Scientist: How does an antibody grip a site where acidic and basic side chains crowd around small nonpolar patches and exposed backbone? That is the problem posed by the helices and loops of this acylphosphatase from Planctomycetota.

Target sequence: MGESVFHPFATRQAQPYAGSDMERRQVTFQGSVQGVGFRATARTIARGHPVTGWVRNQPDRSVLLEVQGEKSAVDAYLADLRTEMGRLVRAEHAIPSRIDPDEAGFEIRY

Starting antibody Fv: VH: QVQLQQSGPELVRPGASVKMSCKASGYTFTSYYMHWVKQRPGQALEWIGMINPYNGEETLNQKFRGKATLNVDKSSNTAYMQLSSLTSEDSAVYYCARLYILSDYWGQGTTLTVSS VL: DIQMTQSPASLSASVGETVTITCRASENKDIIVTWYQQKQGKSPQLLVYNTDNLEEGVPSRFSGSGSGTQFSLKINSLQPEDFGGYFCQHSFGLTTTFGGGTKLEVK

Predicted structure:
Amino acid sequence: MGESVFHPFATRQAQPYAGSDMERRQVTFQGSVQGVGFRATARTIARGHPVTGWVRNQPDRSVLLEVQGEKSAVDAYLADLRTEMGRLVRAEHAIPSRIDPDEAGFEIRY
Amino acid sequence: QVQLQQSGPELVRPGASVKMSCKASGYTFTSYYMHWVKQRPGQALEWIGMINPYNGEETLNQKFRGKATLNVDKSSNTAYMQLSSLTSEDSAVYYCARLYILSDYWGQGTTLTVSS
Amino acid sequence: DIQMTQSPASLSASVGETVTITCRASENKDIIVTWYQQKQGKSPQLLVYNTDNLEEGVPSRFSGSGSGTQFSLKINSLQPEDFGGYFCQHSFGLTTTFGGGTKLEVK
């Protein structure tokens, strides 16, 4: 698989950010994780890593996050998030999720 | 422990090109964007762009399209920026930076002087 | 393109005074602002991230605030080491923009 060509404007239809090395994880965080800046922190950290995805509060007071990118970038992203917010997390559960090759950026969902 | 070591000062003539480097250590180079920033004397910081060091994809500020080109060498953990068609307006300090807002790391800067 | 207008460009103040520096965005697009201090000849140093979170080791006399299009850095009870340059930064999507800067000088 070749490298993707990335336009300077990050257009959503430009090139698939594709590769067999891309992965997506859906992660549920349980604990004292709502109302503490978790979503804002997750978005801020994502701007330093070559990852895309989103984060939202859930009605059951958990936080749901999806993140995709190359494995090492996703691992580094989640490690940084745990460093900043891990003391508030009682449980973390991750499952694979489907790649969105047109996703750009990382956003907070409501 | 994270360090970004930039190449030394450059004195070049108008119309030439220059390539400067930023060697990263203390972290997994391919896991973070590398950013480049320009600052003319007494002026504001100006974002040039960033590069994904894993796949080499660059995102440039539109103002620097055709002026700046970003590259990486993963084997040496080094990012490069080339500036072309130099004019006196390109005389500035250029920083590489890992802009992970909770633990930003900046190189020491490379001074470029464009002079006849 | 989102423009950031930082004001004032230059500010004179005495030790012990309280000052406020502002950045205004041209559009309200979920802007997050980062504030930096830069001493002459040095790389920028992070003060406030995510609009209102103080970086570890930064004195509590610094504070950030704002939302929408208007953001502020406030410095209570200025100390001699606080004089220097201040810049805001915002990110939107994959792009980054810096404010024009504020030079804080001793009166």

Colleague: Every structure and outcome we discuss is computed, not measured. Numbering runs sequentially along each chain. At the start, heavy S31, Y32 and Y33 line the target's G48, H49 and P50, while heavy L102 lies against target I45 and E84. Each round alters the parent sequence, meaning the best design so far.

Scientist: What happens with heavy T59->D, light Y49->R and light N50->M?

Colleague: They come out behind in the prediction, so the parent sequence stays. Light R49, in the framework, turns a marginal contact with target E84 into a salt bridge. But light M50 gives up the asparagine's hydrogen bond to target T44 and leans on E84 instead, perhaps a poor trade. Heavy position 59 makes no lasting contact either way.

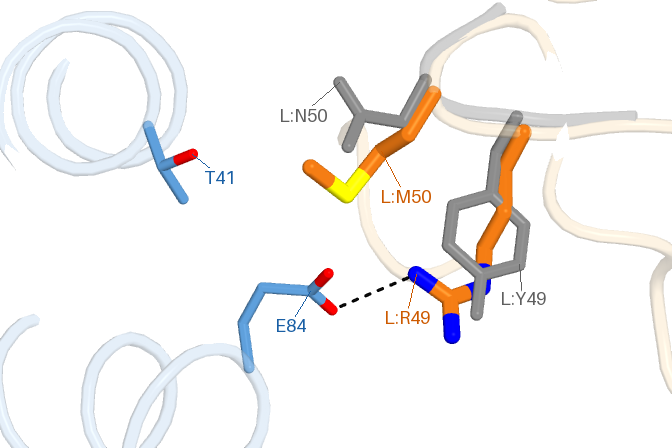
Light N50->M and Y49->R near target T41 and E84, with old side chains gray, new ones orange and target residues blue. Throughout, dashed lines are the polar contacts of just the one model drawn; the text goes by what most predictions agree on, which may be fewer bonds.

Scientist: And heavy Y33->R with heavy E58->K?

Colleague: Predicted affinity falls sharply, and no reliable binding arrangement emerges. In CDR-H1, Y33 rests against target H49 and P50 and forms a backbone-to-backbone hydrogen bond with G48, whereas E58 has no stable contact. Losing the ring is a plausible cause, though both swaps also add positive charge.

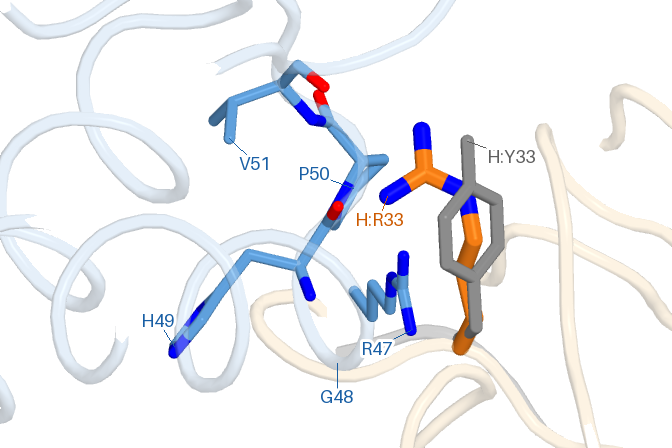
Heavy Y33->R overlaid on the parent's pose, beside target R47 through V51.

Scientist: What about heavy S31->A alone?

Colleague: The modelled interface improves, and this becomes the parent sequence. Alanine keeps the main-chain hydrogen bond to target H49 but loses the serine's bond to the backbone of target S72. Heavy T30 now bonds to S72, and heavy Y100 settles against target G48. Removing the hydroxyl may let these neighbours seat better.

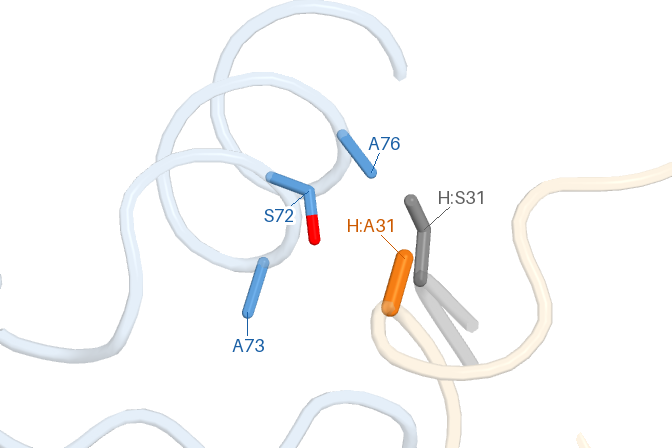
Heavy S31->A near target S72, A73 and A76.

Scientist: How do heavy Y100->Q and heavy L102->R fare in CDR-H3?

Colleague: The pair is predicted to bind more tightly, and both carry forward. Y100 lies across target I45, G48, H49 and D80, hydrogen bonding to D80. The slimmer Q100 bonds instead to H49 and the I45 backbone. R102 gives up leucine's contact with I45 but forms a salt bridge with target E84, which heavy I101 also reaches as the antibody resettles. Matching that acid makes chemical sense, although the swaps share the credit.

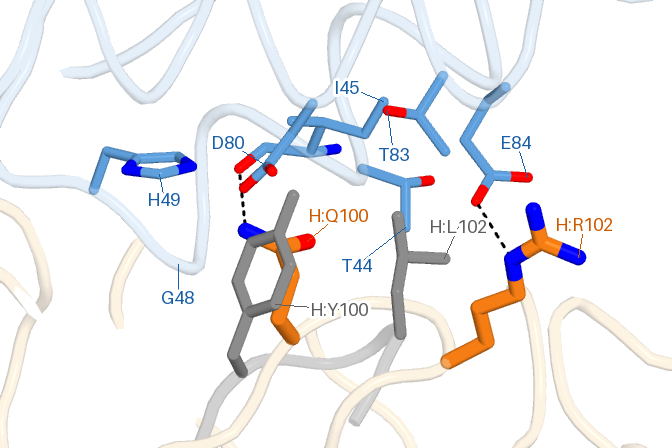
Heavy Y100->Q and L102->R among target I45, H49, D80 and E84.

Scientist: Suppose the heavy chain takes T30->V, A31->T and Y54->L.

Colleague: That is expected to be a much weaker binder. V30 cannot make threonine's hydrogen bond to target S72, the larger T31 presses against S72, and L54 keeps the tyrosine's contact with target E70. The antibody moves, and heavy Q100 trades its bond to the target I45 backbone for one to D80. Changes at the edge seem able to disturb the centre.

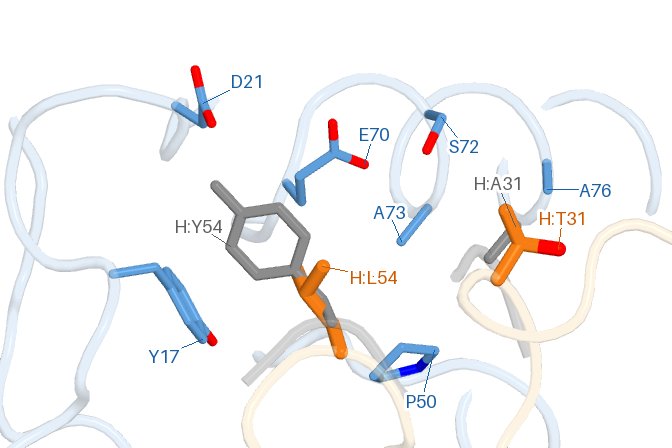
Heavy A31->T and Y54->L with target D21, E70, S72 and A76.

Scientist: What do heavy Y54->W and heavy I101->T do?

Colleague: Predicted affinity is essentially unchanged, so the parent sequence stands. In CDR-H2, the larger ring of W54 adds target G19 and M22 to the E70 contact. T101 keeps target T44 but loses I45 and E84, and light S91 leaves target R47. Gains and losses may cancel.

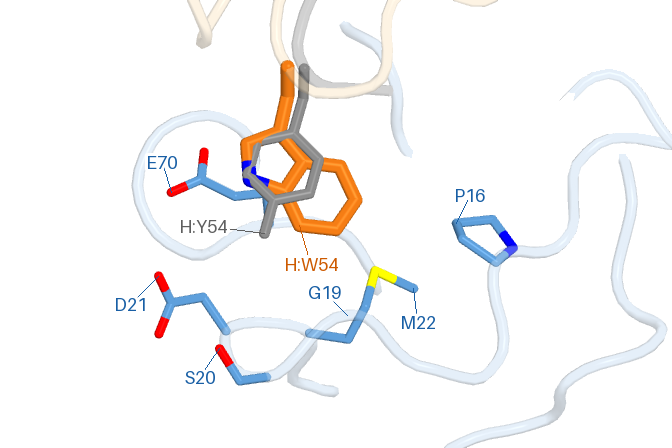
Heavy Y54->W near target G19, M22 and E70.

Scientist: And heavy Y32->K, heavy Y33->R and light Y49->Q?

Colleague: They come out far behind in the prediction, which finds no convincing way to dock them. Y32 normally touches target H49 and A76 and hydrogen bonds to D80, while light Y49 only brushes target E84. Flexible cations may be poor substitutes for the two heavy-chain rings. Both variants with R33 lose a defined pose, though neither isolates it.

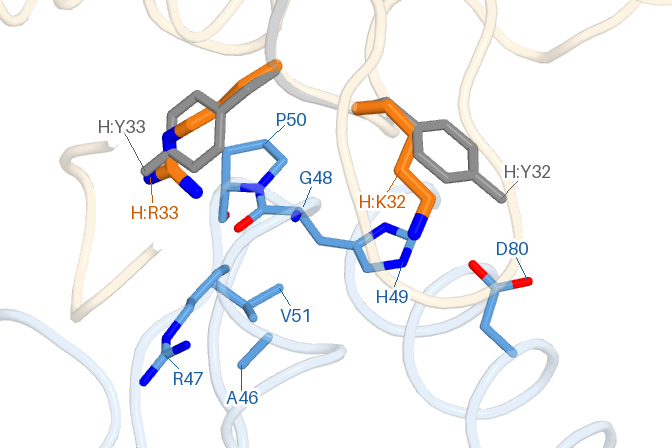
Heavy Y32->K and Y33->R overlaid on the parent's pose, near target G48, H49, P50 and D80.

Scientist: What follows from heavy Y32->Q with heavy N55->Y?

Colleague: The modelled interface deteriorates badly. Q32 merely skims target H49 and its surroundings, without the tyrosine's bond to D80. Y55 reaches target Y17 and E70, where asparagine had no firm contact, but the antibody tilts and heavy Q100 swaps its hold on target I45 and H49 for D80. New outer contacts apparently fail to compensate.

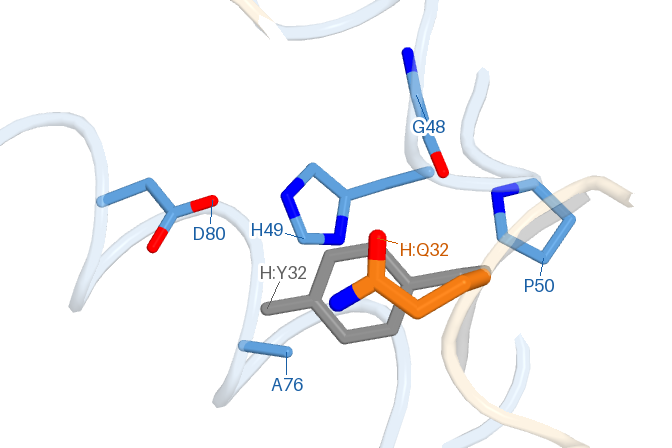
Heavy Y32->Q beside target H49, A76 and D80.

Scientist: How about heavy Y32->I with heavy E57->D?

Colleague: This variant is predicted to bind far more weakly. I32 only grazes target G48, H49 and P50 and cannot bond to D80. D57 gains contact with target Q13 and a hydrogen bond to the A14 backbone, yet heavy Q100 rearranges just as before. In this parent sequence, Y32 seems to help position CDR-H3.

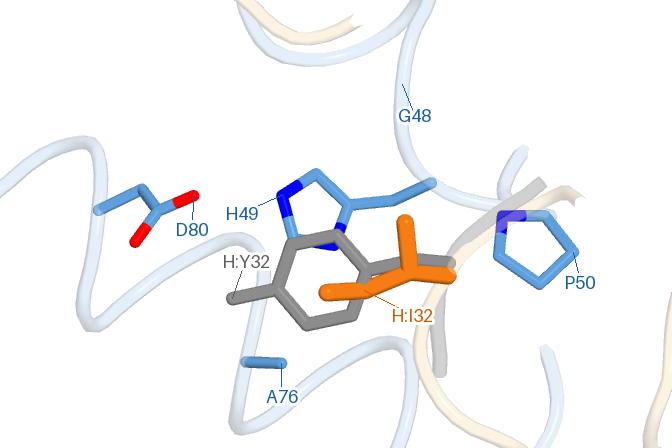
Heavy Y32->I beside target G48, H49, P50 and D80.

Scientist: What of heavy A31->M and heavy Q100->V?

Colleague: Predicted affinity drops steeply. M31 keeps its main-chain bond and adds contact with target S72 and A76, but the T30 bond to S72 and the Y32 bond to target D80 vanish from the heavy chain. Short, nonpolar V100 cannot reproduce glutamine's hydrogen bonds to target I45 and H49. Crowding, lost polar contacts or both could be responsible.

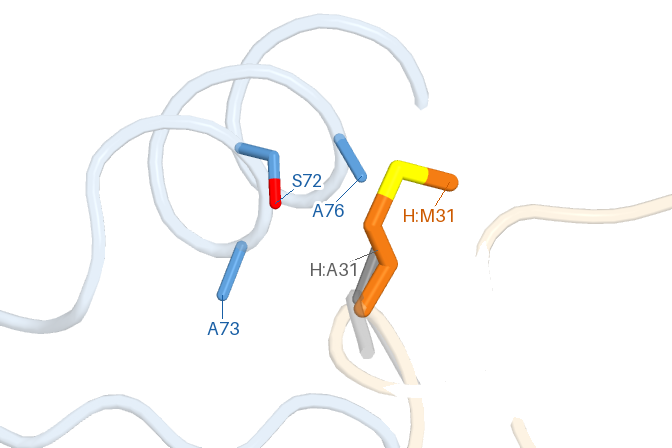
Heavy A31->M against target S72, A73 and A76.

Scientist: Take heavy Y54->M, heavy E57->I and light I32->L.

Colleague: The result is expected to be a far weaker binder. M54 still meets target E70, heavy position 57 stays unengaged, and light L32 touches target A40 where isoleucine touched T44. The binding orientation changes, but these contacts don't explain so large a loss.

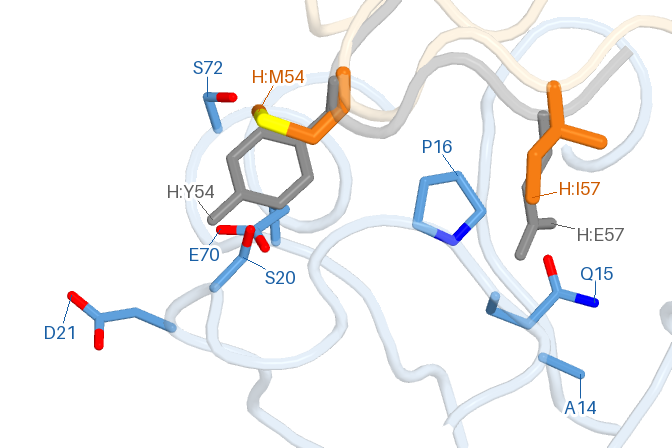
Heavy Y54->M and E57->I near target A14, P16, D21 and E70.

Scientist: And heavy N52->Q, heavy R102->N and light L94->T?

Colleague: These come out behind in the prediction. Q52 preserves the contact with target P50, and light position 94 remains free. N102 offers target E84 a neutral hydrogen bond in place of a salt bridge, and heavy I101 slips off E84. That suggests the charge matters.

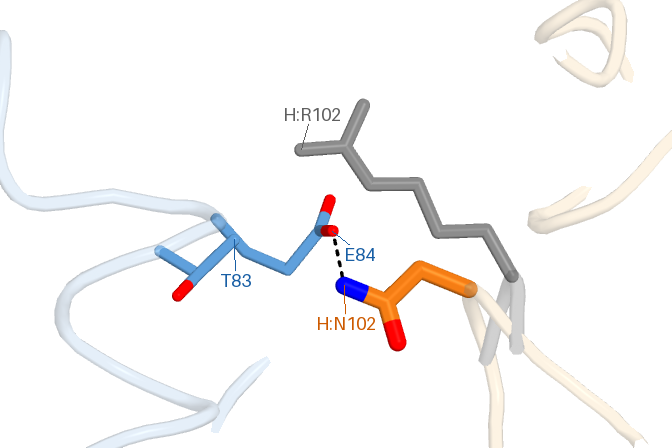
Heavy R102->N near target T83 and E84.

Scientist: What does heavy A31->S do by itself?

Colleague: It is predicted to bind more weakly. Serine keeps the main-chain bond to target H49 and adds hydrogen bonds to both the backbone and side chain of target S72. Alanine is thus favored in two backgrounds, perhaps because the bonds don't repay the cost of stripping water from the hydroxyl.

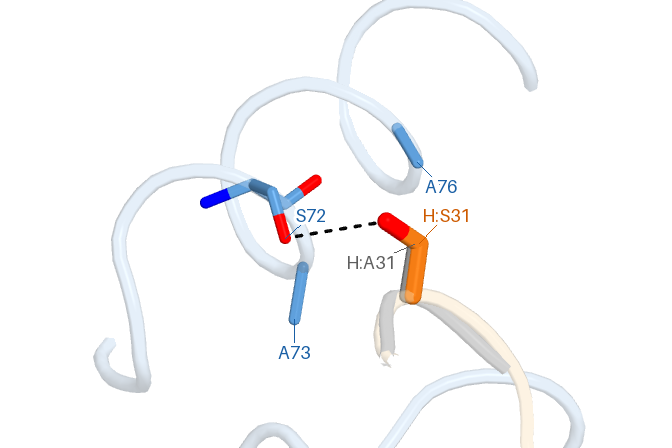
Heavy A31->S near target S72, A73 and A76.

Scientist: Consider heavy T28->N, heavy Y33->S and light G93->Q.

Colleague: The modelled interface deteriorates. S33 retains the backbone pairing with target G48 and bonds to the H49 backbone, but the ring's cover over H49 and P50 is gone. N28 still just brushes target S72, and light position 93 moves from the fringe of target R47 to that of F106 and E107. Heavy H35 and Q100 gain bonds to R47, while heavy T30, Y32 and Q100 lose earlier ones. The missing ring is a reasonable suspect.

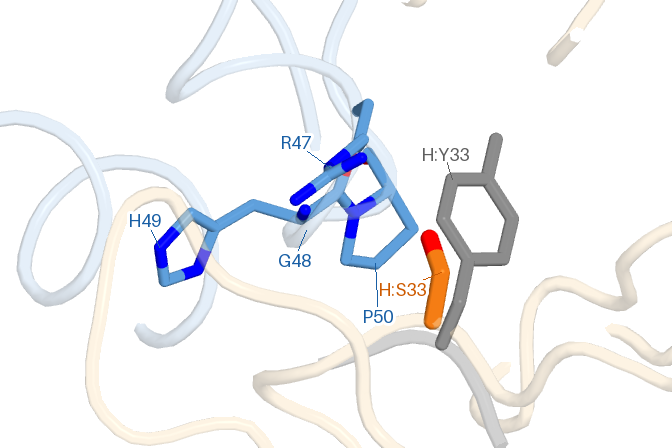
Heavy Y33->S beside target R47, G48, H49 and P50.

Scientist: How does heavy N52->M do with heavy I101->T?

Colleague: Predicted affinity falls a long way. M52 stays against target P50, T101 again loses target I45 and E84, and in the altered pose heavy Q100 lets go of I45 and H49. T101 is tolerated alongside W54, so either that ring compensates or M52 does harm here.

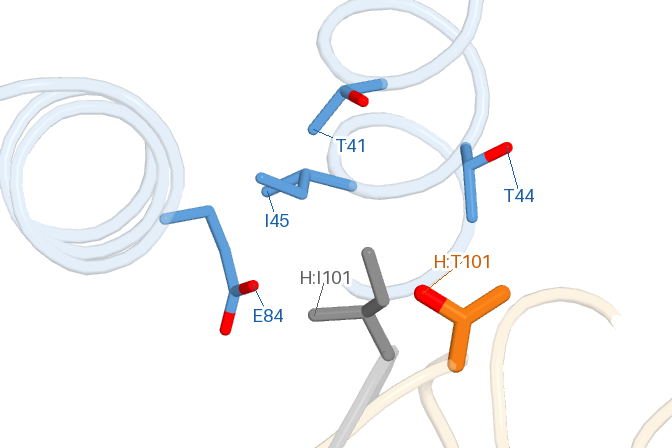
Heavy I101->T among target T41, T44, I45 and E84.

Scientist: What about heavy I101->L, light I32->S and light F92->D?

Colleague: They come out ahead in the prediction and give us a new parent sequence. L101 keeps isoleucine's contacts with target T44, I45 and E84. Light S32 loosens the contact with target T44, and light D92 lies loosely near target R43 and F106, where phenylalanine skimmed R47. As the antibody repositions, heavy H35 bonds to the R47 backbone, heavy L99 meets R47, and heavy Y54 meets target D21. Heavy T30 loses target S72, and heavy Y32 loses A76 and D80. Smaller light-chain residues may make room around R47, but no swap is isolated.

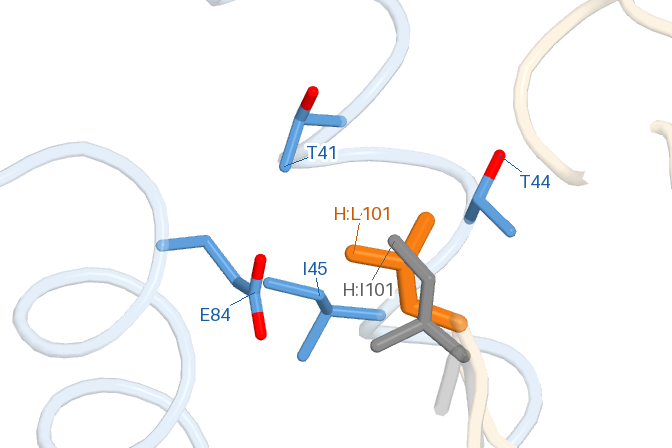
Heavy I101->L among target T41, T44, I45 and E84.

Scientist: And heavy Y32->L with light I31->V?

Colleague: This is expected to be a stronger binder, and both swaps are kept. L32 touches target H49 as tyrosine does, and V31, like isoleucine, only grazes target R43. The gains lie elsewhere: light D30 forms a salt bridge with target R39, the light K29 backbone bonds to R43, and heavy Y33 reaches R47. Heavy A31 loses its H49 bond, and heavy Y54 no longer lies against target D21. Unlike in earlier rounds, Y32 has already lost its D80 bond, which may explain why it is now replaceable.

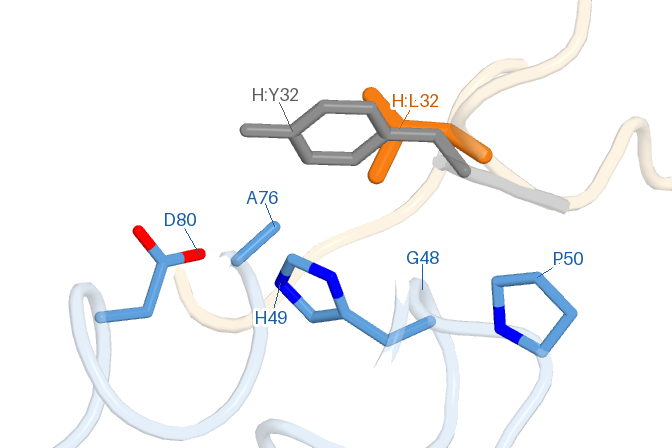
Heavy Y32->L beside target G48, H49, P50 and D80.

Scientist: Which design is best overall?

Colleague: That one, which comes out far ahead of the start with a confidently predicted interface. It carries heavy A31, L32, Q100, L101 and R102, and light V31, S32 and D92.

Final sequence: VH: QVQLQQSGPELVRPGASVKMSCKASGYTFTALYMHWVKQRPGQALEWIGMINPYNGEETLNQKFRGKATLNVDKSSNTAYMQLSSLTSEDSAVYYCARLQLRSDYWGQGTTLTVSS VL: DIQMTQSPASLSASVGETVTITCRASENKDVSVTWYQQKQGKSPQLLVYNTDNLEEGVPSRFSGSGSGTQFSLKINSLQPEDFGGYFCQHSDGLTTTFGGGTKLEVK

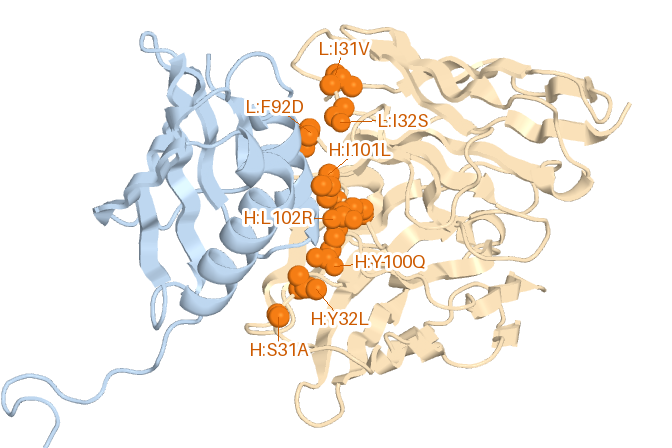
The final complex, with the target pale blue, the binder pale orange and side chains that differ from the start as orange spheres.

Scientist: So what does this target want from a binder?

Colleague: The predictions favor an aromatic ring at heavy 33, covering target R47 through P50 while its backbone pairs with G48, and a small alanine at heavy 31. In CDR-H3 they favor a hydrogen-bonding glutamine at 100, which ends up bonded to target D80, an aliphatic residue at 101 against T44 and I45, and a cation at 102 for E84.

Target R47 is central to the final model, with a salt bridge to heavy D104 and hydrogen bonds to heavy H35 and Q100 and light Y36 and Q89. Around it, the acidic light D30 meets target R39, light N50 bonds to T41, light G93 pairs with the F106 backbone, and heavy Y54 spans D21 and E70.

Though most evidence comes from combined swaps, the predictions argue against arginine or serine at heavy 33, a hydroxyl or extra bulk at heavy 31, and replacing heavy Y32 while it still bonds to target D80. They also discourage adding peripheral contacts at the expense of CDR-H3's hold on the target.